# Recognition of a HicA toxin by a series of antibody Fv variants

The target is a bacterial HicA family toxin from a type II toxin-antitoxin system.

Target sequence: MPPKVRELISQLEKAGFANRGGKGSHRNFVHPNVVKPITVPGKPGDDAKQYIVRAVLRAIEESKNERQ

Starting antibody Fv: VH: QVQLVQSGAEVKKPGSSVKVSCKASGYTFTDYFMHWVRQAPGQGLEWIGVIDPKHGKAAYNQKFKGRATITADKSTSTAYMELSSLRSEDTAVYYCARRPITGDPDRSLFDVWGQGTLVTVSS VL: QIQLTQSPSSLSASVGDRVTITCSASSSIDNMYWYQQKPGKAPKAWIYKTSNLASGVPSRFSGSGSGTDYTLTISSLQPEDFATYYCQQFYKRPLTFGGGTKVEIK

Folding the sequences together gives this model.
Amino acid sequence: MPPKVRELISQLEKAGFANRGGKGSHRNFVHPNVVKPITVPGKPGDDAKQYIVRAVLRAIEESKNERQ
Amino acid sequence: QVQLVQSGAEVKKPGSSVKVSCKASGYTFTDYFMHWVRQAPGQGLEWIGVIDPKHGKAAYNQKFKGRATITADKSTSTAYMELSSLRSEDTAVYYCARRPITGDPDRSLFDVWGQGTLVTVSS
Amino acid sequence: QIQLTQSPSSLSASVGDRVTITCSASSSIDNMYWYQQKPGKAPKAWIYKTSNLASGVPSRFSGSGSGTDYTLTISSLQPEDFATYYCQQFYKRPLTFGGGTKVEIK
């Protein structure tokens, strides 16, 4: 069962990402440890597409790597 | 008018620390990442790290991990970079540079730089 | 980390010459960024997202490239173009710069 868009938004916010907008109406999240903004399309109640779920998880993992 | 004004030149001994300030004016301080970049004499540019001044969250080039600390004071619109355990190879001009905090990749660039702060590390 | 190799490290050319500076990335990236720096001054944004001129940059400058290979070109070199040019990537942390290309006028 795919997660909802709001669940991805919550995970990003917990990881310290901030919604900063961008082109169009998409949510674009930024973090100082993450070079590229991460775009989360769709309404909070929508099911998230698999490629977005993977992109969000990679972005969150990148945000935790302050290495080394 | 958008401006980044850095603290003055410093002469330091090996093993000591330096803290360089970067005062922002003419824009909303918390709308931009603040980056730190250094340039050794006659050499190229090296990225040190970045801070999100709204949330106080910083990230660093691994080369400087454990020695560099980047902070920001929203009340004075000032960012700071502190480098500890100084060595002679840390002699460089240190720059602050802003980058928009935006999801729009077309606006991702270092558009305004401070004038630079020369830090000389010598015995 | 992604290494950026600029070529040449320096060049000498006459006013009016076409000048091309290259920047090669150690792995494929999405875009290249360029800065102009004159002696004793901070770098200035020059070209962003490979081909877009920063505000105030003369139209004789252009940028191109993709993958690992990027160029900055000056179609007709002017005396004020005397500077060192740096490429830079915003693709992967740590952010890295090329070693610079110093442009001198004969």
């Amino acid at each position: 069962m795919p997660p909802k868009v709001r669940e991805l938004i919550s995970q990003l916010e917990k990881a310290g990402f901030a919604n900063r907008g961008g082109k169009g109406s998409h949510r674009n999240f930024v973090h100082p440890n993450v070079v590229k903004p991460i775009t989360v399309p769709g309404k909070p109640g929508d099911d998230a597409k698999q490629y977005i779920v993977r992109a969000v998880l990679r972005a969150i993992e990148e945000s935790k790597n302050e290495r080394q | 008018q958008v401006q980044l004004v850095q603290s003055g030149a410093e002469v330091k001994k090996p093993g000591s620390s330096v803290k360089v300030s970067c005062k922002a004016s003419g824009y909303t301080f918390t709308d931009y990442f603040m980056h730190w970049v250094r340039q050794a004499p006659g050499q190229g540019l090296e990225w040190i790290g970045v801070i999100d001044p709204k949330h106080g969250k910083a990230a660093y080039n691994q080369k400087f991990k454990g020695r560099a600390t980047i902070t920001a004071d929203k009340s004075t619109s000032t960012a700071y970079m502190e480098l500890s355990s100084l060595r002679s190879e840390d002699t460089a001009v240190y720059y602050c540079a802003r980058r928009p905090i935006t999801g729009d990749p077309d606006r991702s660039l270092f558009d305004v730089w401070g004038q630079g702060t020369l830090v000389t590390v010598s015995s | 980390q992604i290494q950026l190799t600029q070529s040449p490290s320096s060049l000498s050319a006459s006013v009016g010459d076409r000048v091309t500076i290259t920047c090669s990335a150690s792995s494929s990236i999405d875009n290249m960024y360029w800065y102009q720096q004159k002696p004793g001054k901070a770098p200035k944004a020059w070209i962003y997202k490979t081909s877009n001129l920063a505000s105030g940059v003369p139209s004789r400058f252009s940028g191109s490239g993709s993958g690992t290979d990027y160029t900055l070109t000056i179609s007709s070199l002017q005396p004020e173009d005397f500077a060192t040019y740096y490429c830079q990537q915003f693709y992967k942390r740590p952010l890295t710069f090329g070693g610079g290309t110093k442009v001198e006028i004969k």

The site combines strand residues Ala18, Arg20, Asn28 and Val30 with loop residues Gly16, His31, Pro32, Asn33, Val35, Lys36, Pro37 and the C-terminal Glu66 to Gln68. Target residues carry no prefix, while H: and L: mark the binder's heavy and light chains. Each chain is numbered sequentially.

All structures and binding effects described here are computed, and none is measured. Each trial makes one replacement in the template, the best design so far. The first template is the starting Fv, which has no reliable modelled position on the toxin.

## Trial 1: H:F33R

Replacing H:Phe33 in CDR-H1 with arginine gives a poorer predicted binder. An aromatic ring gives way to a flexible, positively charged chain. The loss of nonpolar surface may matter, but neither design is placed securely enough for contacts to show it.

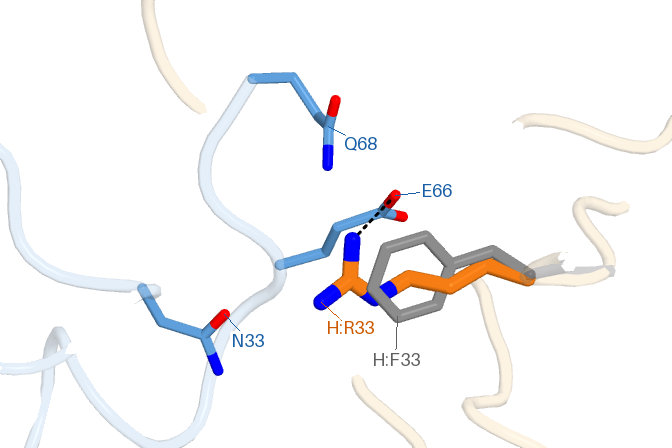
H:F33R near target Asn33, Glu66 and Gln68, with the old binder laid onto the new pose: old side chain gray, new orange, target residues blue. Only one of the repeated predictions is pictured each time, with dashes for its possible hydrogen bonds; a bond that most other predictions lack is treated as absent in the text.

## Trial 2: H:D106S

With serine for H:Asp106 in CDR-H3, the variant is inferior by the score. The loop loses a negative charge and keeps a small polar group. Its position on the toxin stays uncertain, leaving the cause open.

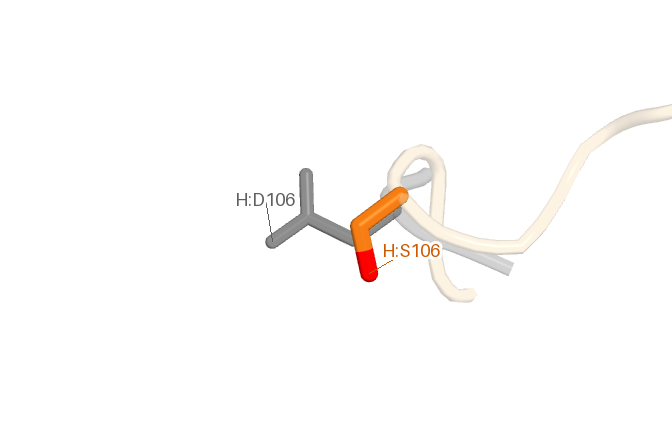
H:D106S, with the old binder laid onto the new pose and no target residue near enough to draw.

## Trial 3: H:K57L

Leucine in place of H:Lys57 in CDR-H2 makes a poorer predicted binder. A long, charged side chain becomes shorter, branched and nonpolar. There are no dependable contacts to say which difference counts.

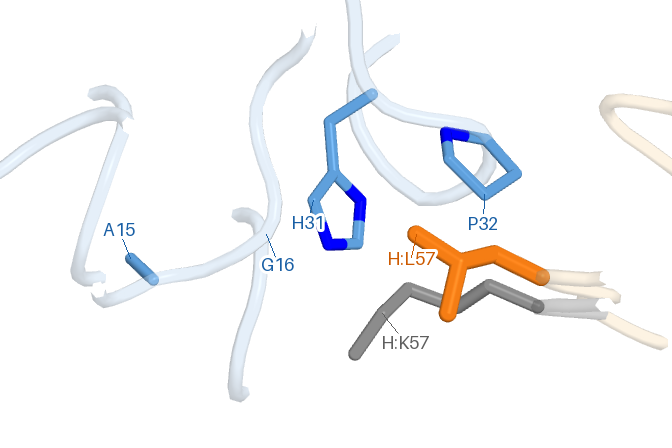
H:K57L with target Ala15, Gly16, His31 and Pro32.

## Trial 4: H:K57M

Methionine at the same position is also inferior by the score. Unlike leucine, it approximates lysine's unbranched shape, so the pair of results suggests that the charged amine matters. The complex remains too uncertain to confirm this.

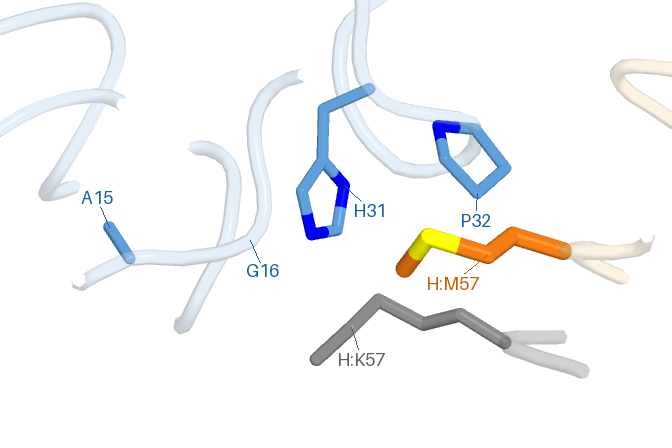
H:K57M with target Ala15, Gly16, His31 and Pro32.

## Trial 5: L:K92G

When L:Lys92 in CDR-L3 becomes glycine, the modelled interface deteriorates. Removing the side chain takes away a charge and may loosen the loop, though neither design offers a trustworthy pose in which to check.

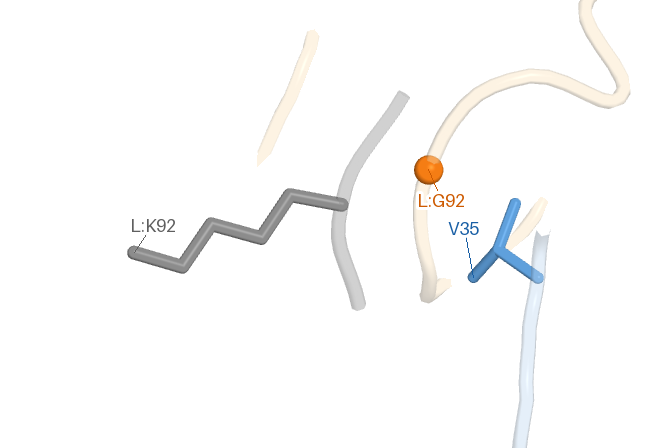
L:K92G beside target Val35.

## Trial 6: L:F90I

Exchanging L:Phe90 in CDR-L3 for isoleucine yields a poorer predicted binder. Both are hydrophobic, but a branched chain fills space differently from a flat ring. With the docking still unsettled, contacts cannot explain the result.

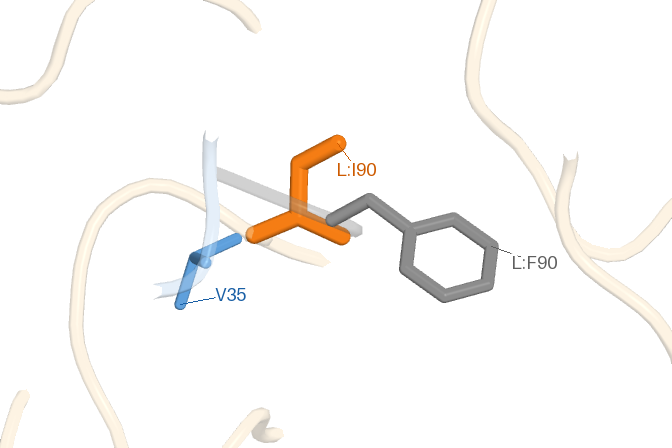
L:F90I beside target Val35.

## Trial 7: H:D52N

The variant with asparagine for H:Asp52 in CDR-H2 is inferior by the score. The amide keeps nearly the same shape without the negative charge, which points to a role for that charge, although no reliable pose identifies a partner.

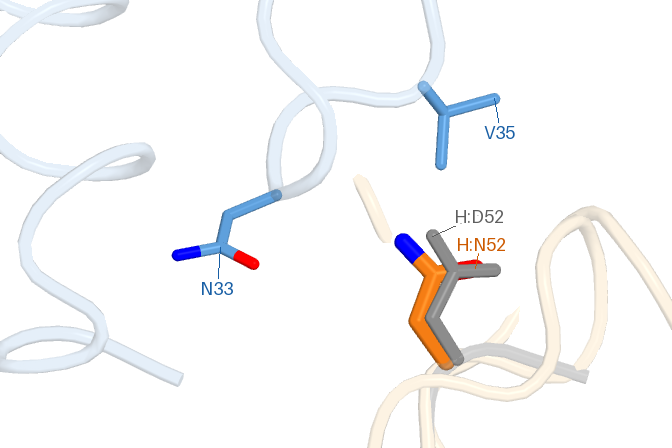
H:D52N near target Asn33 and Val35, with the old binder laid onto the new pose.

## Trial 8: H:K54I

Isoleucine at H:Lys54 in CDR-H2 gives a poorer predicted binder. Charge, reach and flexibility all change at once, and the uncertain placement cannot separate them. The starting Fv remains the template.

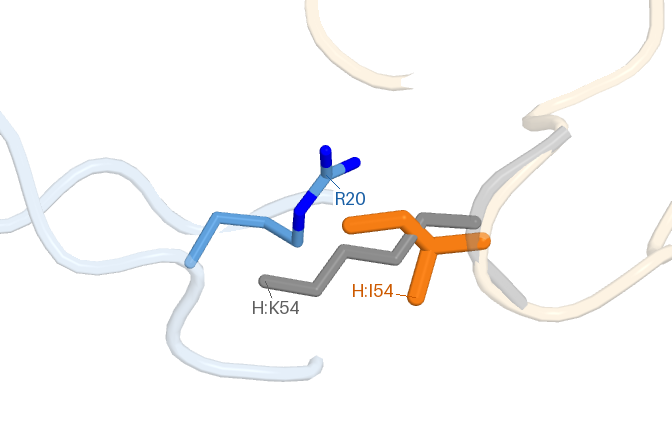
H:K54I near target Arg20, with the old binder laid onto the new pose.

## Trial 9: L:R93T

When threonine replaces L:Arg93 in CDR-L3, the modelled interface improves. The Fv now takes a well-defined position, with L:Thr93 resting against target Asn33 and hydrogen bonding to both its backbone and its side chain.

A short hydroxyl-bearing residue plausibly suits this close approach. Arginine may be too long, or unwelcome near target Arg67, but its own contacts are unknown. The variant becomes the template.

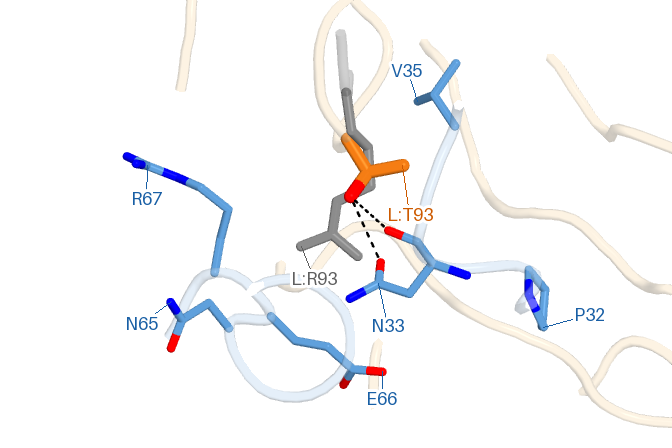
L:R93T with target Pro32, Asn33, Val35 and Asn65 to Arg67.

## Trial 10: H:D52F

Phenylalanine for H:Asp52 makes a far poorer predicted binder. In the template, the aspartate forms a salt bridge with target Arg20. A bulky, neutral ring cannot supply that pairing, which probably explains why the variant loses its defined pose.

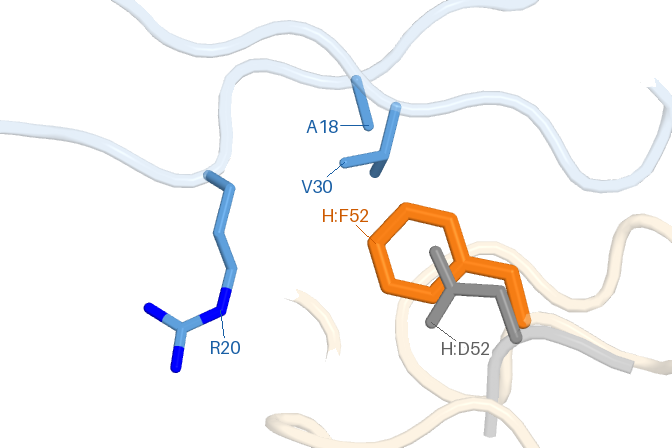
H:D52F with target Ala18, Arg20 and Val30.

## Trial 11: H:K54E

On replacing H:Lys54 with glutamate, the modelled interface deteriorates sharply. The lysine lies against target Arg20, bringing positive charges close together, so an acid might seem the natural partner. Yet the variant can no longer be placed reliably. The local contacts do not explain this.

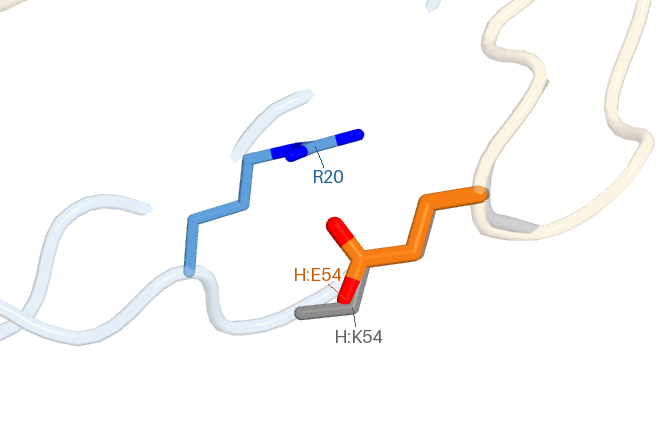
H:K54E near target Arg20, with the variant laid onto the template's pose.

## Trial 12: L:P94D

Aspartate in place of L:Pro94 in CDR-L3 is greatly inferior by the score. The proline has no persistent contact with the toxin, but the pose becomes uncertain without it. Its ring may hold the backbone so that neighbouring L:Thr93 meets target Asn33, or the added charge may itself be harmful.

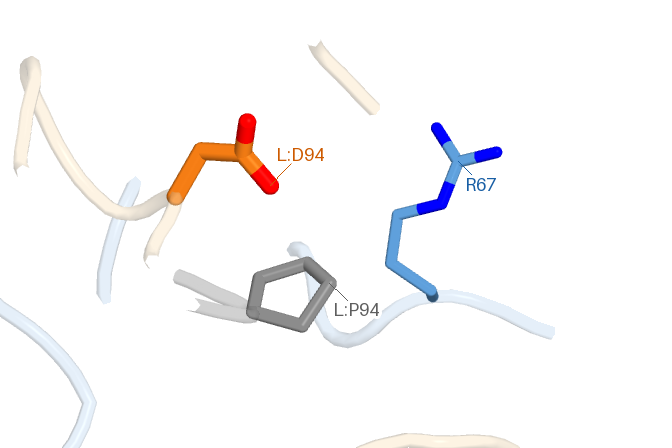
L:P94D near target Arg67, with the variant laid onto the template's pose.

## Trial 13: H:D52Q

Changing H:Asp52 to glutamine produces a much poorer predicted binder. The longer, neutral amide can hydrogen bond but cannot keep the salt bridge to target Arg20, and the docking becomes unreliable. Asparagine, phenylalanine and glutamine all fall short of aspartate, consistent with a need for negative charge here.

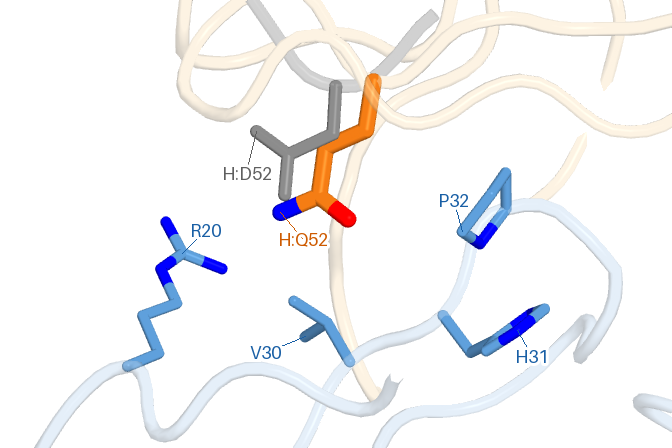
H:D52Q with target Arg20, Val30, His31 and Pro32.

## Trial 14: H:F33W

Tryptophan for H:Phe33 gives a far better predicted binder. Phenylalanine touches only target Pro32, whereas the larger indole spreads across Val30, His31 and Pro32. Elsewhere, H:His55 loses its contact with target Arg20.

Broader coverage of this largely nonpolar patch appears to outweigh that loss. A preference for flat aromatic surface would also fit the arginine result in trial 1. The template now carries H:F33W along with L:R93T.

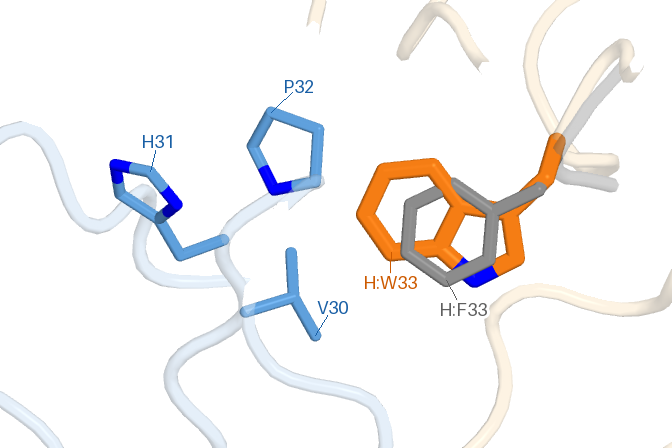
H:F33W with target Val30, His31 and Pro32.

## Trial 15: L:T93Y

With tyrosine replacing L:Thr93, the modelled interface deteriorates greatly. The ring lies along target Asn33, Val34 and Val35, but the hydrogen bonds to Asn33 disappear. H:Arg99 gains a hydrogen bond to the backbone of target Val35, while H:Lys57 parts from target Gly16 and His31.

The bulky residue seems to shift the Fv, and the new contacts do not compensate. Together with the original arginine, this suggests that the position suits a compact hydrogen-bonding group.

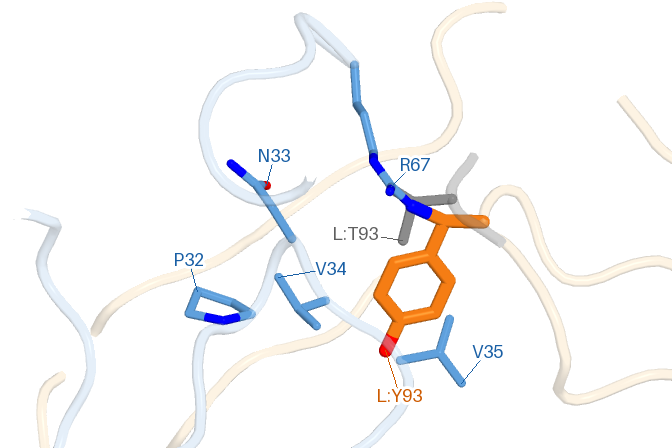
L:T93Y with target Pro32 to Val35 and Arg67.

## Trial 16: H:T102L

Leucine in place of H:Thr102 in CDR-H3 is superior by the score. Threonine makes no lasting contact, while leucine reaches target Arg20, Asn28 and Pro37. H:His55 also regains its contact with Arg20.

The proline ring and the methylene groups of arginine offer nonpolar surface, which the longer hydrocarbon side chain probably covers to advantage. The replacement joins the template.

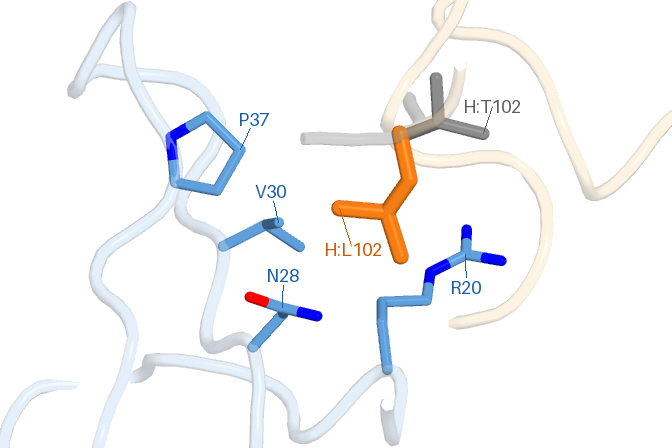
H:T102L with target Arg20, Asn28, Val30 and Pro37.

## Trial 17: H:K57E

Glutamate at H:Lys57 makes a far poorer predicted binder. The lysine lies across target Gly16, His31 and Pro32, and reversing its charge leaves no dependable pose. Since leucine and methionine also fared worse, both reach and positive charge may contribute, although no salt bridge accounts for the preference.

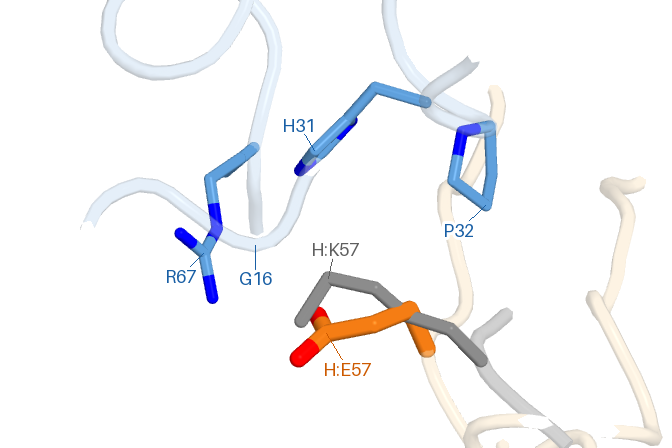
H:K57E with target Gly16, His31, Pro32 and Arg67.

## Trial 18: H:K54D

The variant with aspartate for H:Lys54 is far inferior by the score. Aspartate still touches target Arg20 and removes the like-charge pairing, but forms no salt bridge. Lysine thus outranks isoleucine and both acids, for reasons that the contacts leave unexplained.

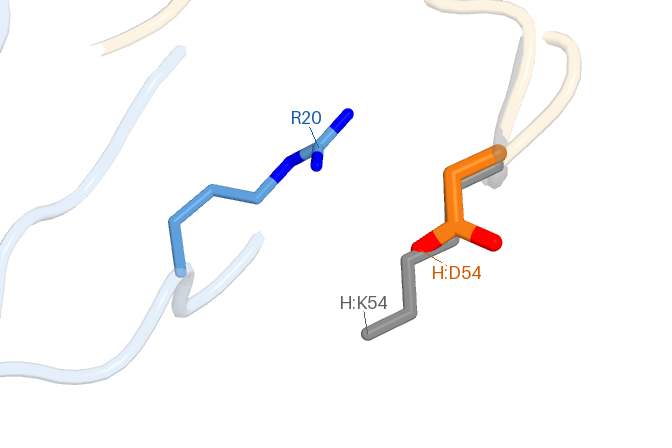
H:K54D beside target Arg20.

## The resulting design

The best design is the variant from trial 16, carrying L:R93T, H:F33W and H:T102L. It is a far better predicted binder than the starting Fv, and its interface is modelled with confidence.

Final sequence: VH: QVQLVQSGAEVKKPGSSVKVSCKASGYTFTDYWMHWVRQAPGQGLEWIGVIDPKHGKAAYNQKFKGRATITADKSTSTAYMELSSLRSEDTAVYYCARRPILGDPDRSLFDVWGQGTLVTVSS VL: QIQLTQSPSSLSASVGDRVTITCSASSSIDNMYWYQQKPGKAPKAWIYKTSNLASGVPSRFSGSGSGTDYTLTISSLQPEDFATYYCQQFYKTPLTFGGGTKVEIK

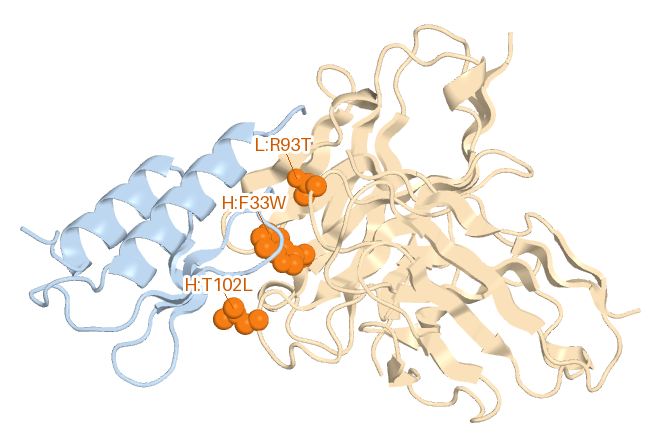
The whole final complex, with the target pale blue, the binder pale orange and side chains that differ from the start as orange spheres.

## What the target asks of a binder

Around target Arg20, the predictions favor a carboxylate supported by packing. H:Asp52 supplies the salt bridge and the backbone of H:Thr30 adds a hydrogen bond, while H:Lys54, H:His55, H:Ile101 and H:Leu102 gather around the arginine. At H:102, a hydrophobic side chain long enough to reach target Asn28 and Pro37 is preferred.

Over target Val30 to Pro32, they favor the broad aromatic face of H:Trp33, with H:Val50, H:Lys57 and H:Ala59 also meeting Pro32. At target Asn33, they favor a small hydrogen-bonding residue, L:Thr93, with L:Pro94 retained beside it. A salt bridge from L:Asp30 to target Lys36 and a contact between H:Gln62 and target Gln68 complete the modelled interface, though no trial tests them.

The predictions disfavor neutral replacements at H:52, arginine at H:33 and bulky residues at L:93. They also favor keeping the lysines at H:54 and H:57 and avoiding acids there, even where a nearby target arginine seems to invite one.